# Designing an antibody against a helix-hairpin-helix protein

A lysine on a target loop, surrounded by aromatic and acidic antibody side chains, marks this binding site. The target is a helix-hairpin-helix domain-containing protein from Mammaliicoccus sciuri, and the binder is an antibody Fv. All structures and outcomes here are computed, not measured.

Target: MPSVNTNQSTNDKVEVNINTGDKSEIEKLPGIGPSKADAILHYRETNGEFKTVDDLKKVKGFGDKTVESLKDFIVLN

Starting design: VH: QVQLQQPGAELVKPGASVKMSCKASGYTFTSVYITWVKQRPGQGLEWIGDIAPKYGVTNYNEKFKSKATLTVDTSSSTAYMQLRSLTSEDSAVYYCARMDLDDPYETFYIDYWGQGTSVTVSS VL: DIVLTQSPVSLAVSLGQRATISCRASESLDDDGYSLLYWYQQKPGQAPKLLIYRASTLQSGIPARFSGSGSRTDFTLTIHPVEADDVATYYCQQTYSFRITFGGGTKLEIK

Co-folded model of the target and the binder:
């Protein structure tokens, strides 16, 4: 990935672990506000850990469009 | 025709459990959620939880998480709700309803309701 | 949880007149230009029936005398003209959150 200037690079890439992150960590995902973050946490608590990024499609309110937009920002381990 | 068939009434004793059915017909059972709603006599509607029949994935209202268990049997197109540790506060009509994904908006709405099961907890 | 407050709790309206029912949400229900607020009718002894999608879209088979309006936190269900068949309790409901909530209901009677 080419660098963006000498500025602090903390925002160059967001990588969020949806299996271990708390609500505020999950909210760092683009387009994920408090309600969608809450849905991810609820799924994790009641249905177990995500095994693939596509498992997000099982979360209520997460369809193909939303999951595709997030896949490059999510880590599972 | 979309139909959700529920038993009309259940009379149960305090402390017992009850498992009620919701048999779906007229659509592909695994394509949409089944949601459950409580209504006490003369009172409003209260969401209990829902289940995605394809995956068995559940979402619960925290108030009901320790009270209700939602399951499905896809081979018979039937959803179930079990209520445990019954008290007089659980006497209510319990509706199952179909909850469809509002596809362009990636959210959901309830479009068809069963006629409800009236649970009476006798003391 | 998102609280939905309906007003009035009950109202009585003459046949042929206008009934107006309000639903106020504790936070905005707007998502990408749409309001995720729904209206249901429950007649005595019956299950609820969907009237209005996304604040203002009429469900198939529902008479045009029912209409919905509003956005963000303030929503209105209007029935004009009111008919005898409209005696029921009306509920608003939101799906902005996966944690579904309903308004407390508004009972409509004919006076």
């Amino acid at each position: 990935m080419p660098s963006v200037n000498t500025n602090q690079s903390t925002n160059d890439k967001v990588e969020v672990n949806i299996n271990t992150g708390d609500k505020s960590e999950i909210e760092k995902l683009p387009g994920i506000g408090p309600s969608k973050a809450d849905a991810i946490l609820h799924y994790r608590e009641t249905n177990g850990e995500f095994k693939t990024v596509d498992d997000l499609k099982k979360v209520k309110g997460f369809g193909d469009k939303t999951v595709e937009s997030l896949k490059d920002f999510i880590v599972l381990n | 025709q979309v139909q959700l068939q529920q038993p009309g009434a259940e009379l149960v004793k305090p402390g017992a459990s009850v498992k009620m059915s919701c048999k779906a017909s007229g659509y592909t059972f695994t394509s949409v959620y089944i949601t459950w709603v409580k209504q006490r006599p003369g009172q409003g509607l209260e969401w209990i939880g829902d289940i995605a029949p394809k995956y068995g994935v559940t979402n619960y209202n925290e108030k009901f998480k320790s009270k209700a268990t939602l399951t499905v049997d896809t081979s018979s197109s039937t959803a179930y709700m079990q209520l445990r540790s019954l008290t007089s506060e659980d006497s209510a009509v319990y509706y199952c309803a179909r909850m469809d994904l509002d596809d362009p908006y990636e959210t959901f709405y309830i479009d068809y309701w069963g006629q409800g099961t009236s649970v009476t907890v006798s003391s | 949880d998102i609280v939905l407050t309906q007003s009035p709790v009950s109202l009585a309206v003459s046949l042929g007149q206008r009934a107006t029912i309000s639903c106020r949400a504790s936070e905005s229900l707007d998502d990408d230009g749409y309001s995720l607020l729904y209206w249901y009718q429950q007649k005595p002894g019956q299950a609820p029936k969907l009237l209005i999608y996304r604040a203002s879209t009429l469900q198939s088979g529902i008479p045009a005398r029912f209409s919905g309006s509003g956005s963000r936190t303030d929503f209105t269900l209007t029935i004009h003209p009111v008919e005898a068949d409209d005696v029921a309790t009306y509920y608003c409901q939101q799906t902005y959150s996966f944690r579904i909530t309903f308004g407390g209901g508004t009972k409509l009677e004919i006076k």

Numbering runs sequentially along each chain, making that lysine target Lys60. Each variant is built on and compared with the reference, the best design so far.

## 1. Heavy-chain 55

Problem: Would you expect changing heavy-chain tyrosine 55 to alanine to help engagement?

Solution: No, predicted engagement is about the same. This CDR-H2 position stops resting against target Lys58, suggesting that contact is dispensable. Tyrosine stays.

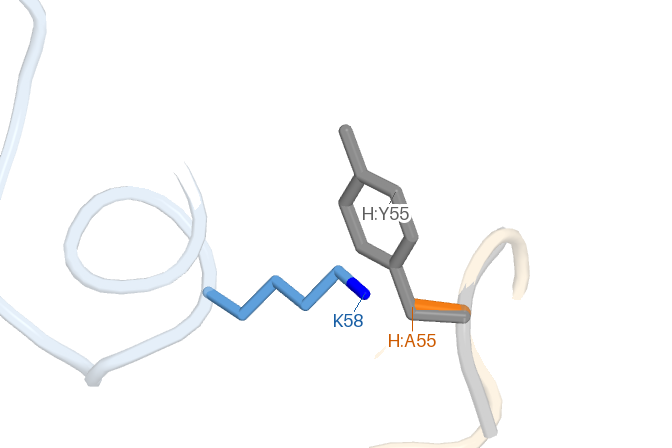
Heavy-chain tyrosine 55 (old, gray) to alanine (new, orange), with target Lys58 (blue). The close-ups each come from a single predicted structure, whose polar contacts are dashed; some don't hold up in repeat predictions, and the text doesn't count them.

## 2. Heavy-chain 59, 106; light-chain 98

Problem: Do heavy-chain asparagine 59 and glutamate 106 to leucine, with light-chain phenylalanine 98 to valine, leave binding unchanged?

Solution: No, predicted binding drops sharply, and no reliable complex emerges. Glu106 had hydrogen-bonded to target Gly63 and Thr66, which leucine's side chain cannot do. Asn59 and Phe98 had both touched target His42 and Lys60, so any of the changes could matter.

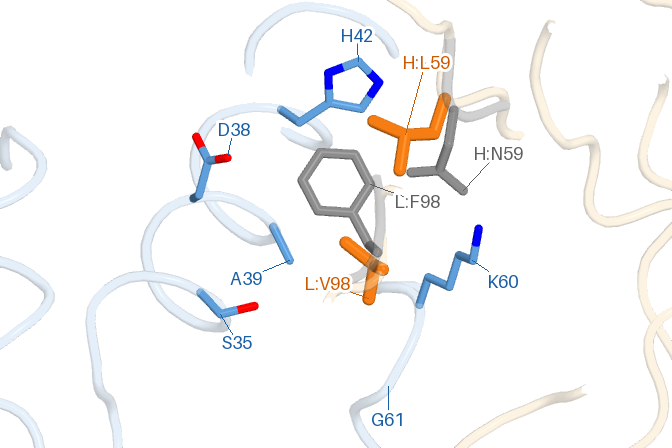
Light-chain phenylalanine 98 to valine and heavy-chain asparagine 59 to leucine, overlaid on the reference pose near target His42 and Lys60.

## 3. Heavy-chain 55, 99; light-chain 32

Problem: Do heavy-chain tyrosine 55 to phenylalanine and methionine 99 to aspartate, with light-chain aspartate 32 to isoleucine, strengthen or weaken the complex?

Solution: They strengthen the modelled complex, which becomes the reference. In CDR-H3, Met99 merely lay against target Lys60, whereas Asp99 forms a salt bridge with it. Phe55 keeps the contact with target Lys58, and position 32 still lacks a steady partner. Charge pairing is a plausible cause, though not isolated.

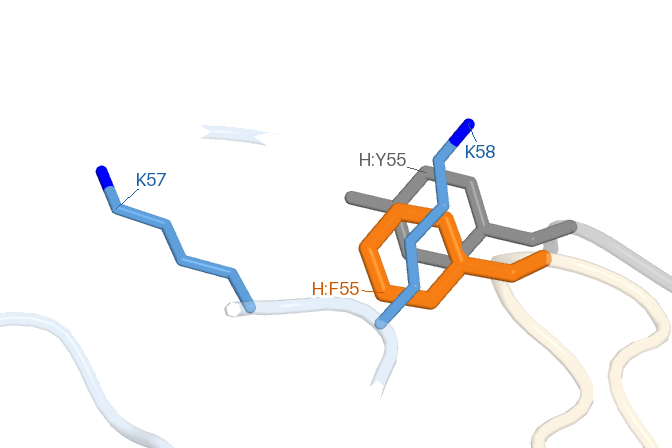
Heavy-chain tyrosine 55 to phenylalanine, with target Lys57 and Lys58.

## 4. Heavy-chain 55, 108; light-chain 99

Problem: Is binding compromised by heavy-chain phenylalanine 55 to glutamine and phenylalanine 108 to tryptophan, with light-chain arginine 99 to tyrosine?

Solution: Yes, predicted binding suffers. Trp108 reaches target Gly61 as well as Lys60, but the pose shifts, Gln55 only grazes target Lys58, and Tyr99 loses arginine's salt bridge to target Asp38.

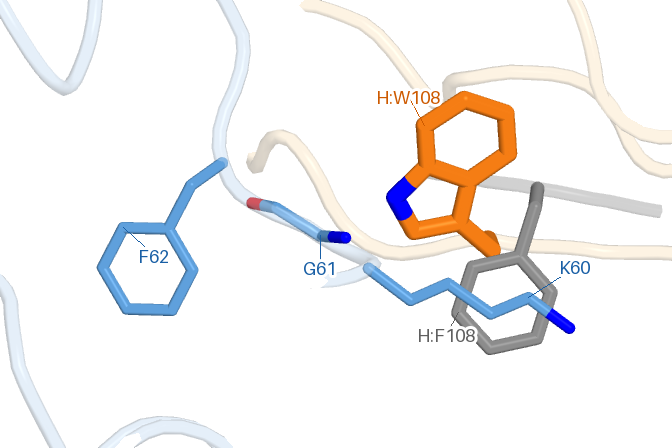
Heavy-chain phenylalanine 108 to tryptophan, with target Lys60, Gly61 and Phe62.

## 5. Heavy-chain 33

Problem: If built, would the heavy-chain tyrosine 33 to tryptophan variant beat the reference?

Solution: Most likely, by prediction, and it becomes the reference. Either CDR-H1 ring lies against target Lys60, but the broader indole may cover lysine's hydrocarbon stem better. Heavy-chain Phe55, Leu101 and Glu106 also gain contacts with target Lys57, Gly61 and Lys36, respectively.

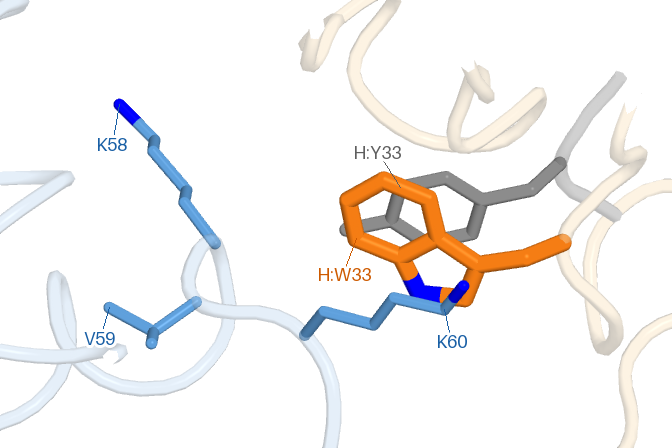
Heavy-chain tyrosine 33 to tryptophan, with target Lys58, Val59 and Lys60.

## 6. Heavy-chain 50, 55, 57; light-chain 31

Problem: Stronger, weaker or unchanged: heavy-chain aspartate 50 to glutamate, phenylalanine 55 to tyrosine and valine 57 to aspartate, with light-chain aspartate 31 to valine?

Solution: Much weaker in prediction, with no dependable pose. Asp50's salt bridge to target Lys60 may not tolerate a longer acid. However, Phe55 and Val57 had contacted target Lys58, and Asp31 target Gly33, so the cause is unresolved.

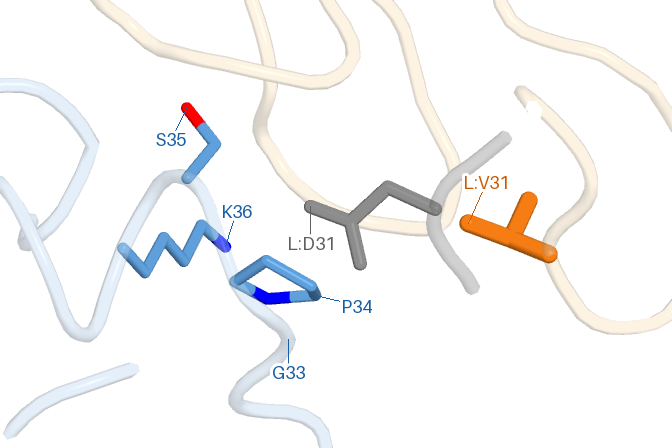
Light-chain aspartate 31 to valine, with target Gly33 through Lys36.

## 7. Heavy-chain 59, 101; light-chain 32, 95

Problem: Should heavy-chain asparagine 59 to alanine and leucine 101 to glutamine, with light-chain isoleucine 32 to threonine and threonine 95 to serine, help engagement?

Solution: No, they are expected to hinder it greatly. Ala59 loses a hydrogen bond to target His42, and Thr32 loosens contact with target Gly33, while Ser95 still skims target Ser35. Gln101's new hydrogen bond to the target's Gly61 backbone apparently cannot compensate.

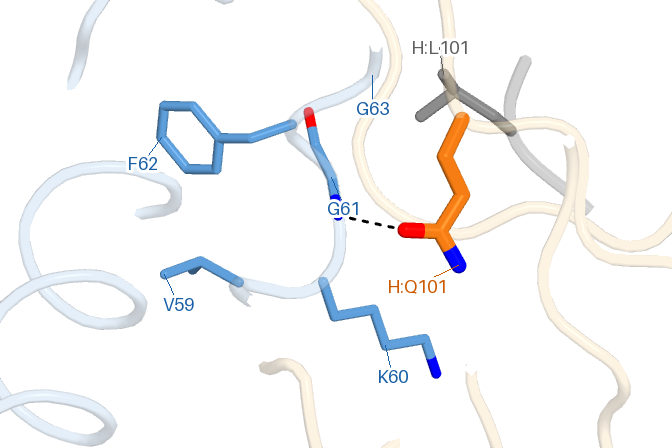
Heavy-chain leucine 101 to glutamine, with target Val59 through Gly63.

## 8. Heavy-chain 99, 107; light-chain 31

Problem: Is binding unchanged by heavy-chain aspartate 99 to arginine and threonine 107 to serine, with light-chain aspartate 31 to leucine?

Solution: No, computed binding falls steeply, leaving the pose uncertain. Arginine replaces a salt-bridge partner of target Lys60 with a like charge, probably causing repulsion. Thr107 had hardly met target Lys36, while Asp31 had rested on target Gly33.

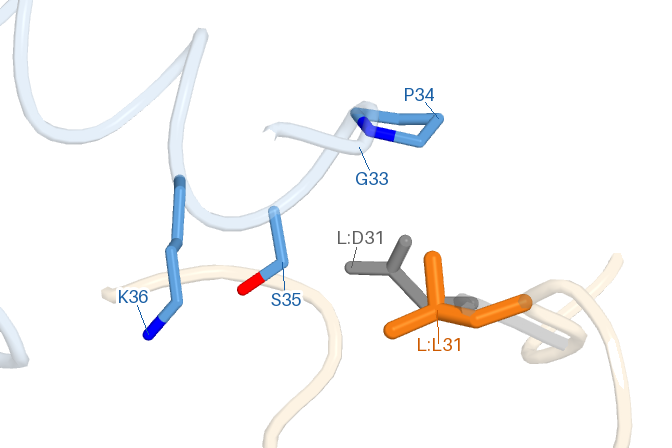
Light-chain aspartate 31 to leucine, overlaid on the reference pose near target Gly33 through Lys36.

## 9. Heavy-chain 55, 57, 105; light-chain 99

Problem: Do heavy-chain phenylalanine 55 to glutamine, valine 57 to aspartate and tyrosine 105 to threonine, with light-chain arginine 99 to serine, strengthen or weaken the complex?

Solution: They greatly weaken the modelled complex. Gln55 gives up close contact with target Lys57 and Lys58, and Asp57 meets the latter without forming a salt bridge. Positions 105 and 99 were already marginal. Heavy-chain Asn59 also loses its bond to target His42.

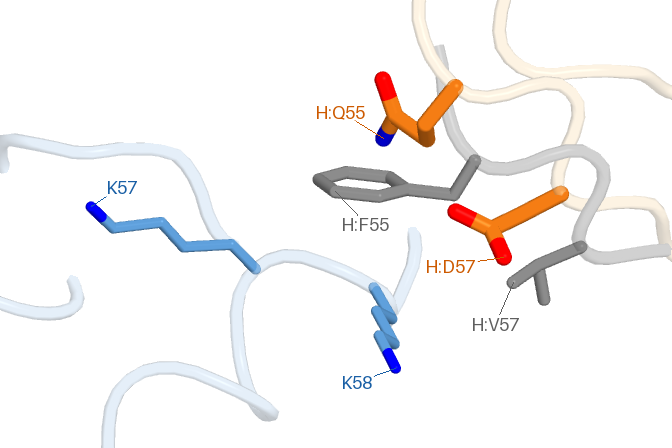
Heavy-chain phenylalanine 55 to glutamine and valine 57 to aspartate, with target Lys57 and Lys58.

## 10. Heavy-chain 57, 101, 105, 108

Problem: Do heavy-chain valine 57 to tyrosine, leucine 101 to glycine, tyrosine 105 to arginine and phenylalanine 108 to aspartate compromise binding?

Solution: Yes, predicted binding suffers badly. Tyr57 adds contacts with target Tyr43 and Asn47, but Gly101 and Asp108 largely release the target's Lys60–Gly61 stretch, and Arg105 finds no partner. Stripping several hydrophobic side chains from CDR-H3 together may outweigh the gain.

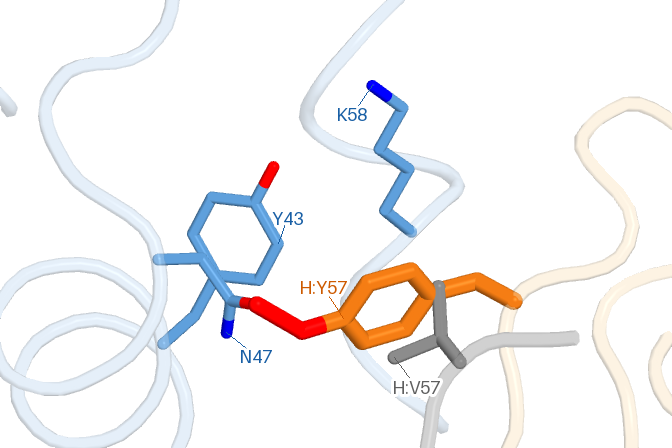
Heavy-chain valine 57 to tyrosine, with target Tyr43, Asn47 and Lys58.

## 11. Light-chain 97

Problem: Would a variant with light-chain serine 97 to arginine beat the reference?

Solution: Probably not; it is predicted to fall short. Unlike serine, this CDR-L3 arginine touches target Asp38 and bonds through its backbone to target Ser35. Yet no salt bridge forms, and heavy-chain Asn59 loses its bond to target His42, a possible cause.

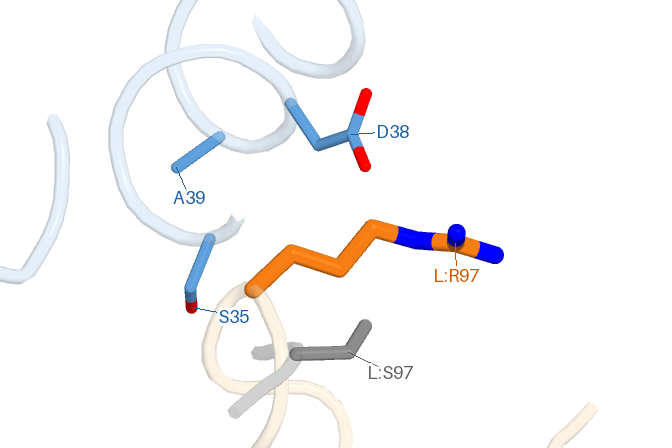
Light-chain serine 97 to arginine, with target Ser35, Asp38 and Ala39.

## 12. Heavy-chain 33; light-chain 32, 99

Problem: Stronger, weaker or unchanged: heavy-chain tryptophan 33 to glutamine, with light-chain isoleucine 32 to tyrosine and arginine 99 to histidine?

Solution: A far weaker predicted binder. Gln33 scarcely reaches target Lys60, and heavy-chain Asp99 loses its salt bridge, suggesting the ring helps position that lysine. Position 32 also trades target Gly33 for Gly31, and His99 loses a faint contact with target His42.

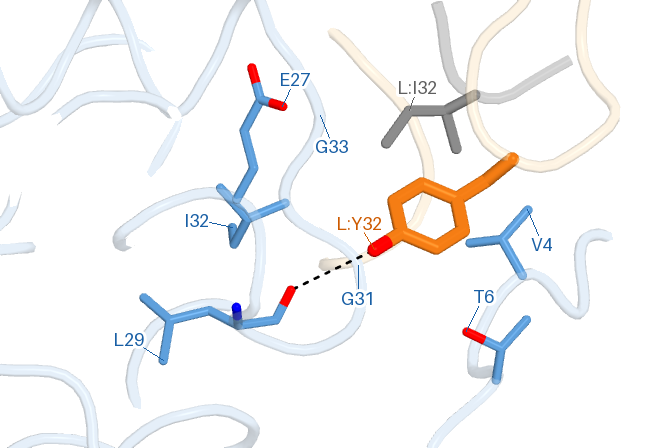
Light-chain isoleucine 32 to tyrosine, with target Gly31, Ile32 and Gly33.

## 13. Heavy-chain 101

Problem: Would you expect heavy-chain leucine 101 to phenylalanine to help?

Solution: No, modelled engagement seems unaffected. Phenylalanine loses leucine's contact with target Gly61, which therefore looks nonessential. Leucine stays.

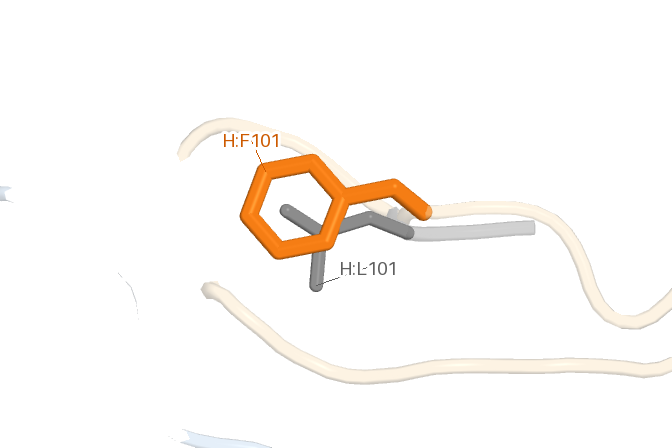
Heavy-chain leucine 101 to phenylalanine, with the old binder overlaid on the new pose.

## 14. Heavy-chain 100, 104; light-chain 96, 100

Problem: Do heavy-chain aspartate 100 to phenylalanine and proline 104 to glutamate, with light-chain tyrosine 96 to phenylalanine and isoleucine 100 to leucine, leave binding unchanged?

Solution: No, predicted binding rises, and this becomes the reference. Phe96 keeps tyrosine's contacts with target Pro34 and Ser35 and adds packing against the serine, while Leu100 now brushes target Lys60. Heavy-chain position 100 remains unengaged and Glu104 only skims target Lys65, though neighbouring Asp103 now settles against it. No single change can take the credit.

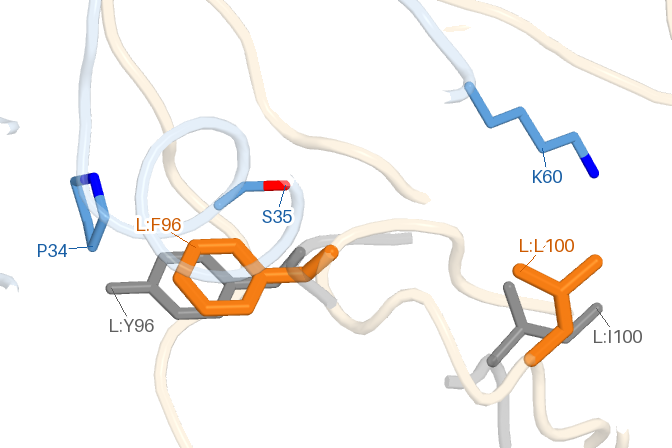
Light-chain tyrosine 96 to phenylalanine and isoleucine 100 to leucine, with target Pro34, Ser35 and Lys60.

## 15. Heavy-chain 108

Problem: Does heavy-chain phenylalanine 108 to serine strengthen or weaken the complex?

Solution: Neither, by prediction. Serine hardly reaches target Lys60 and Gly61, which the ring covered, so that cover appears optional here. Phenylalanine stays.

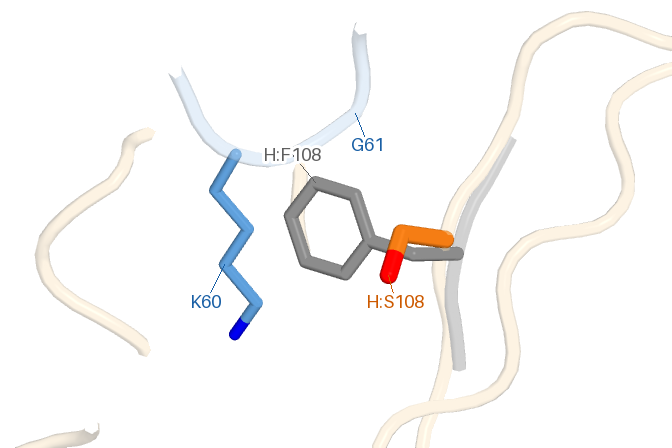
Heavy-chain phenylalanine 108 to serine, with target Lys60 and Gly61.

## 16. Light-chain 95

Problem: Does light-chain threonine 95 to aspartate compromise binding?

Solution: Yes, computed binding weakens. Both residues only graze target Ser35, so local contacts do not explain it. The effect may be indirect: heavy-chain Asn59 loses its bond to target His42, and packing around target Lys60 and Gly61 thins.

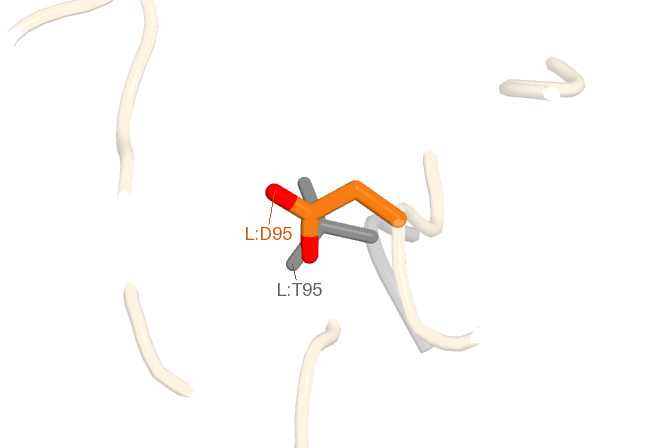
Light-chain threonine 95 to aspartate, with no target residue close enough to draw.

## 17. Heavy-chain 50, 55, 103; light-chain 31

Problem: Would heavy-chain aspartate 50, phenylalanine 55 and aspartate 103 to tyrosine, with light-chain aspartate 31 to proline, beat the reference?

Solution: Probably not; the prediction falls far short, without a credible pose. Tyrosine cannot keep Asp50's salt bridge to target Lys60, nor proline Asp31's hydrogen bond to target Ser35. Disturbing Phe55 at target Lys57 and Lys58, or Asp103 at target Lys65, may contribute.

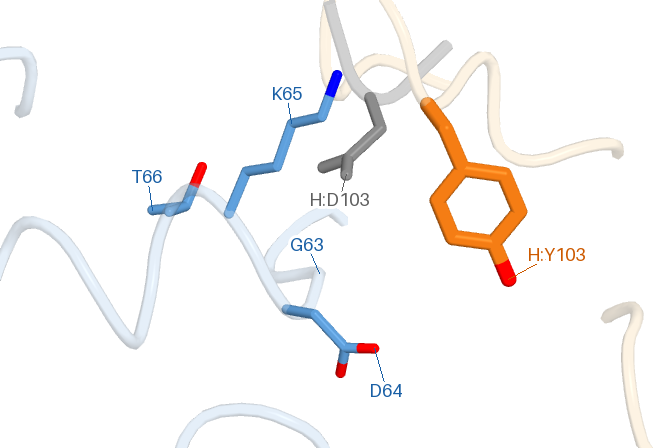
Heavy-chain aspartate 103 to tyrosine, with target Gly63 through Thr66.

## 18. Heavy-chain 57; light-chain 30, 31, 36

Problem: Stronger, weaker or unchanged: heavy-chain valine 57 to proline, with light-chain aspartate 30 to lysine, aspartate 31 to asparagine and leucine 36 to phenylalanine?

Solution: A weaker predicted binder. Pro57 trades target Lys58 for Tyr43, and CDR-L1 loses contacts along target Gly33 to Ser35, including Asp31's hydrogen bond. Acids may suit this spot because a target helix begins there, exposing backbone amides.

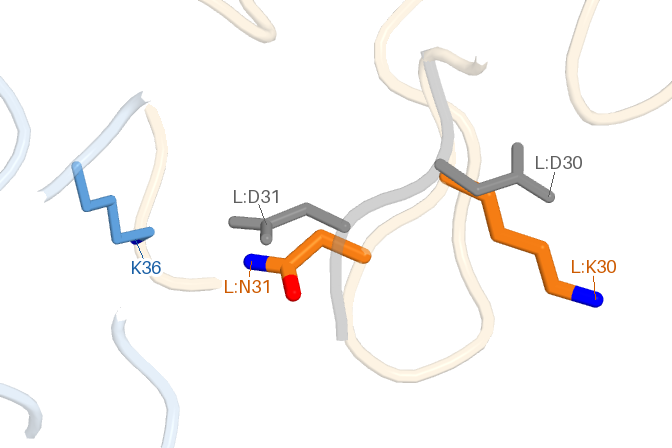
Light-chain aspartate 31 to asparagine and aspartate 30 to lysine near target Lys36, with the old binder overlaid on the new pose.

## What does this target want?

The best design is variant 14, which also carries the changes from variants 3 and 5. It has a confidently modelled interface and is predicted to bind far better than the start.

Final design: VH: QVQLQQPGAELVKPGASVKMSCKASGYTFTSVWITWVKQRPGQGLEWIGDIAPKFGVTNYNEKFKSKATLTVDTSSSTAYMQLRSLTSEDSAVYYCARDFLDDEYETFYIDYWGQGTSVTVSS VL: DIVLTQSPVSLAVSLGQRATISCRASESLDDIGYSLLYWYQQKPGQAPKLLIYRASTLQSGIPARFSGSGSRTDFTLTIHPVEADDVATYYCQQTFSFRLTFGGGTKLEIK

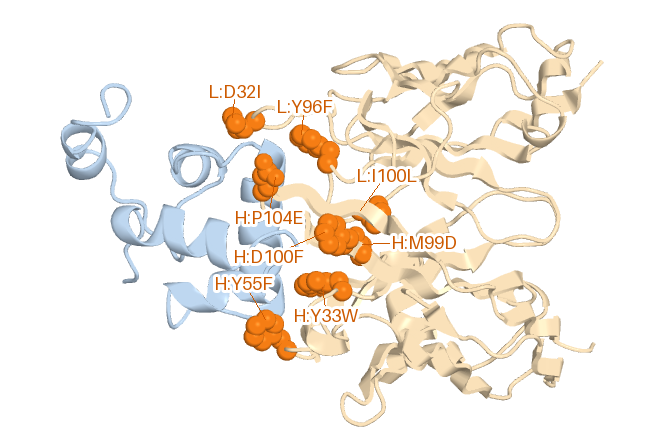
The final complex, with the target pale blue, the binder pale orange and changed side chains as orange spheres.

The predictions favor surrounding target Lys60 with short acids at heavy-chain 50 and 99 and a broad aromatic ring at heavy-chain 33, where tryptophan is the only gain isolated by a single change. Along target Gly31 to Ser35, they favor light-chain Asp31 beside hydrophobic Ile32 and Phe96, although that evidence comes from combined changes. Heavy-chain Asn59, bonding to target His42, and Glu106, near target Thr66, also look worth keeping.

Heavy-chain 55, 101 and 108 each tolerate the lone substitution tried. The predictions discourage positive charge or bulk in place of the acids around target Lys60, removing the ring at heavy-chain 33, aspartate at light-chain 95 and arginine at light-chain 97. New peripheral contacts seem a poor trade when established ones are lost.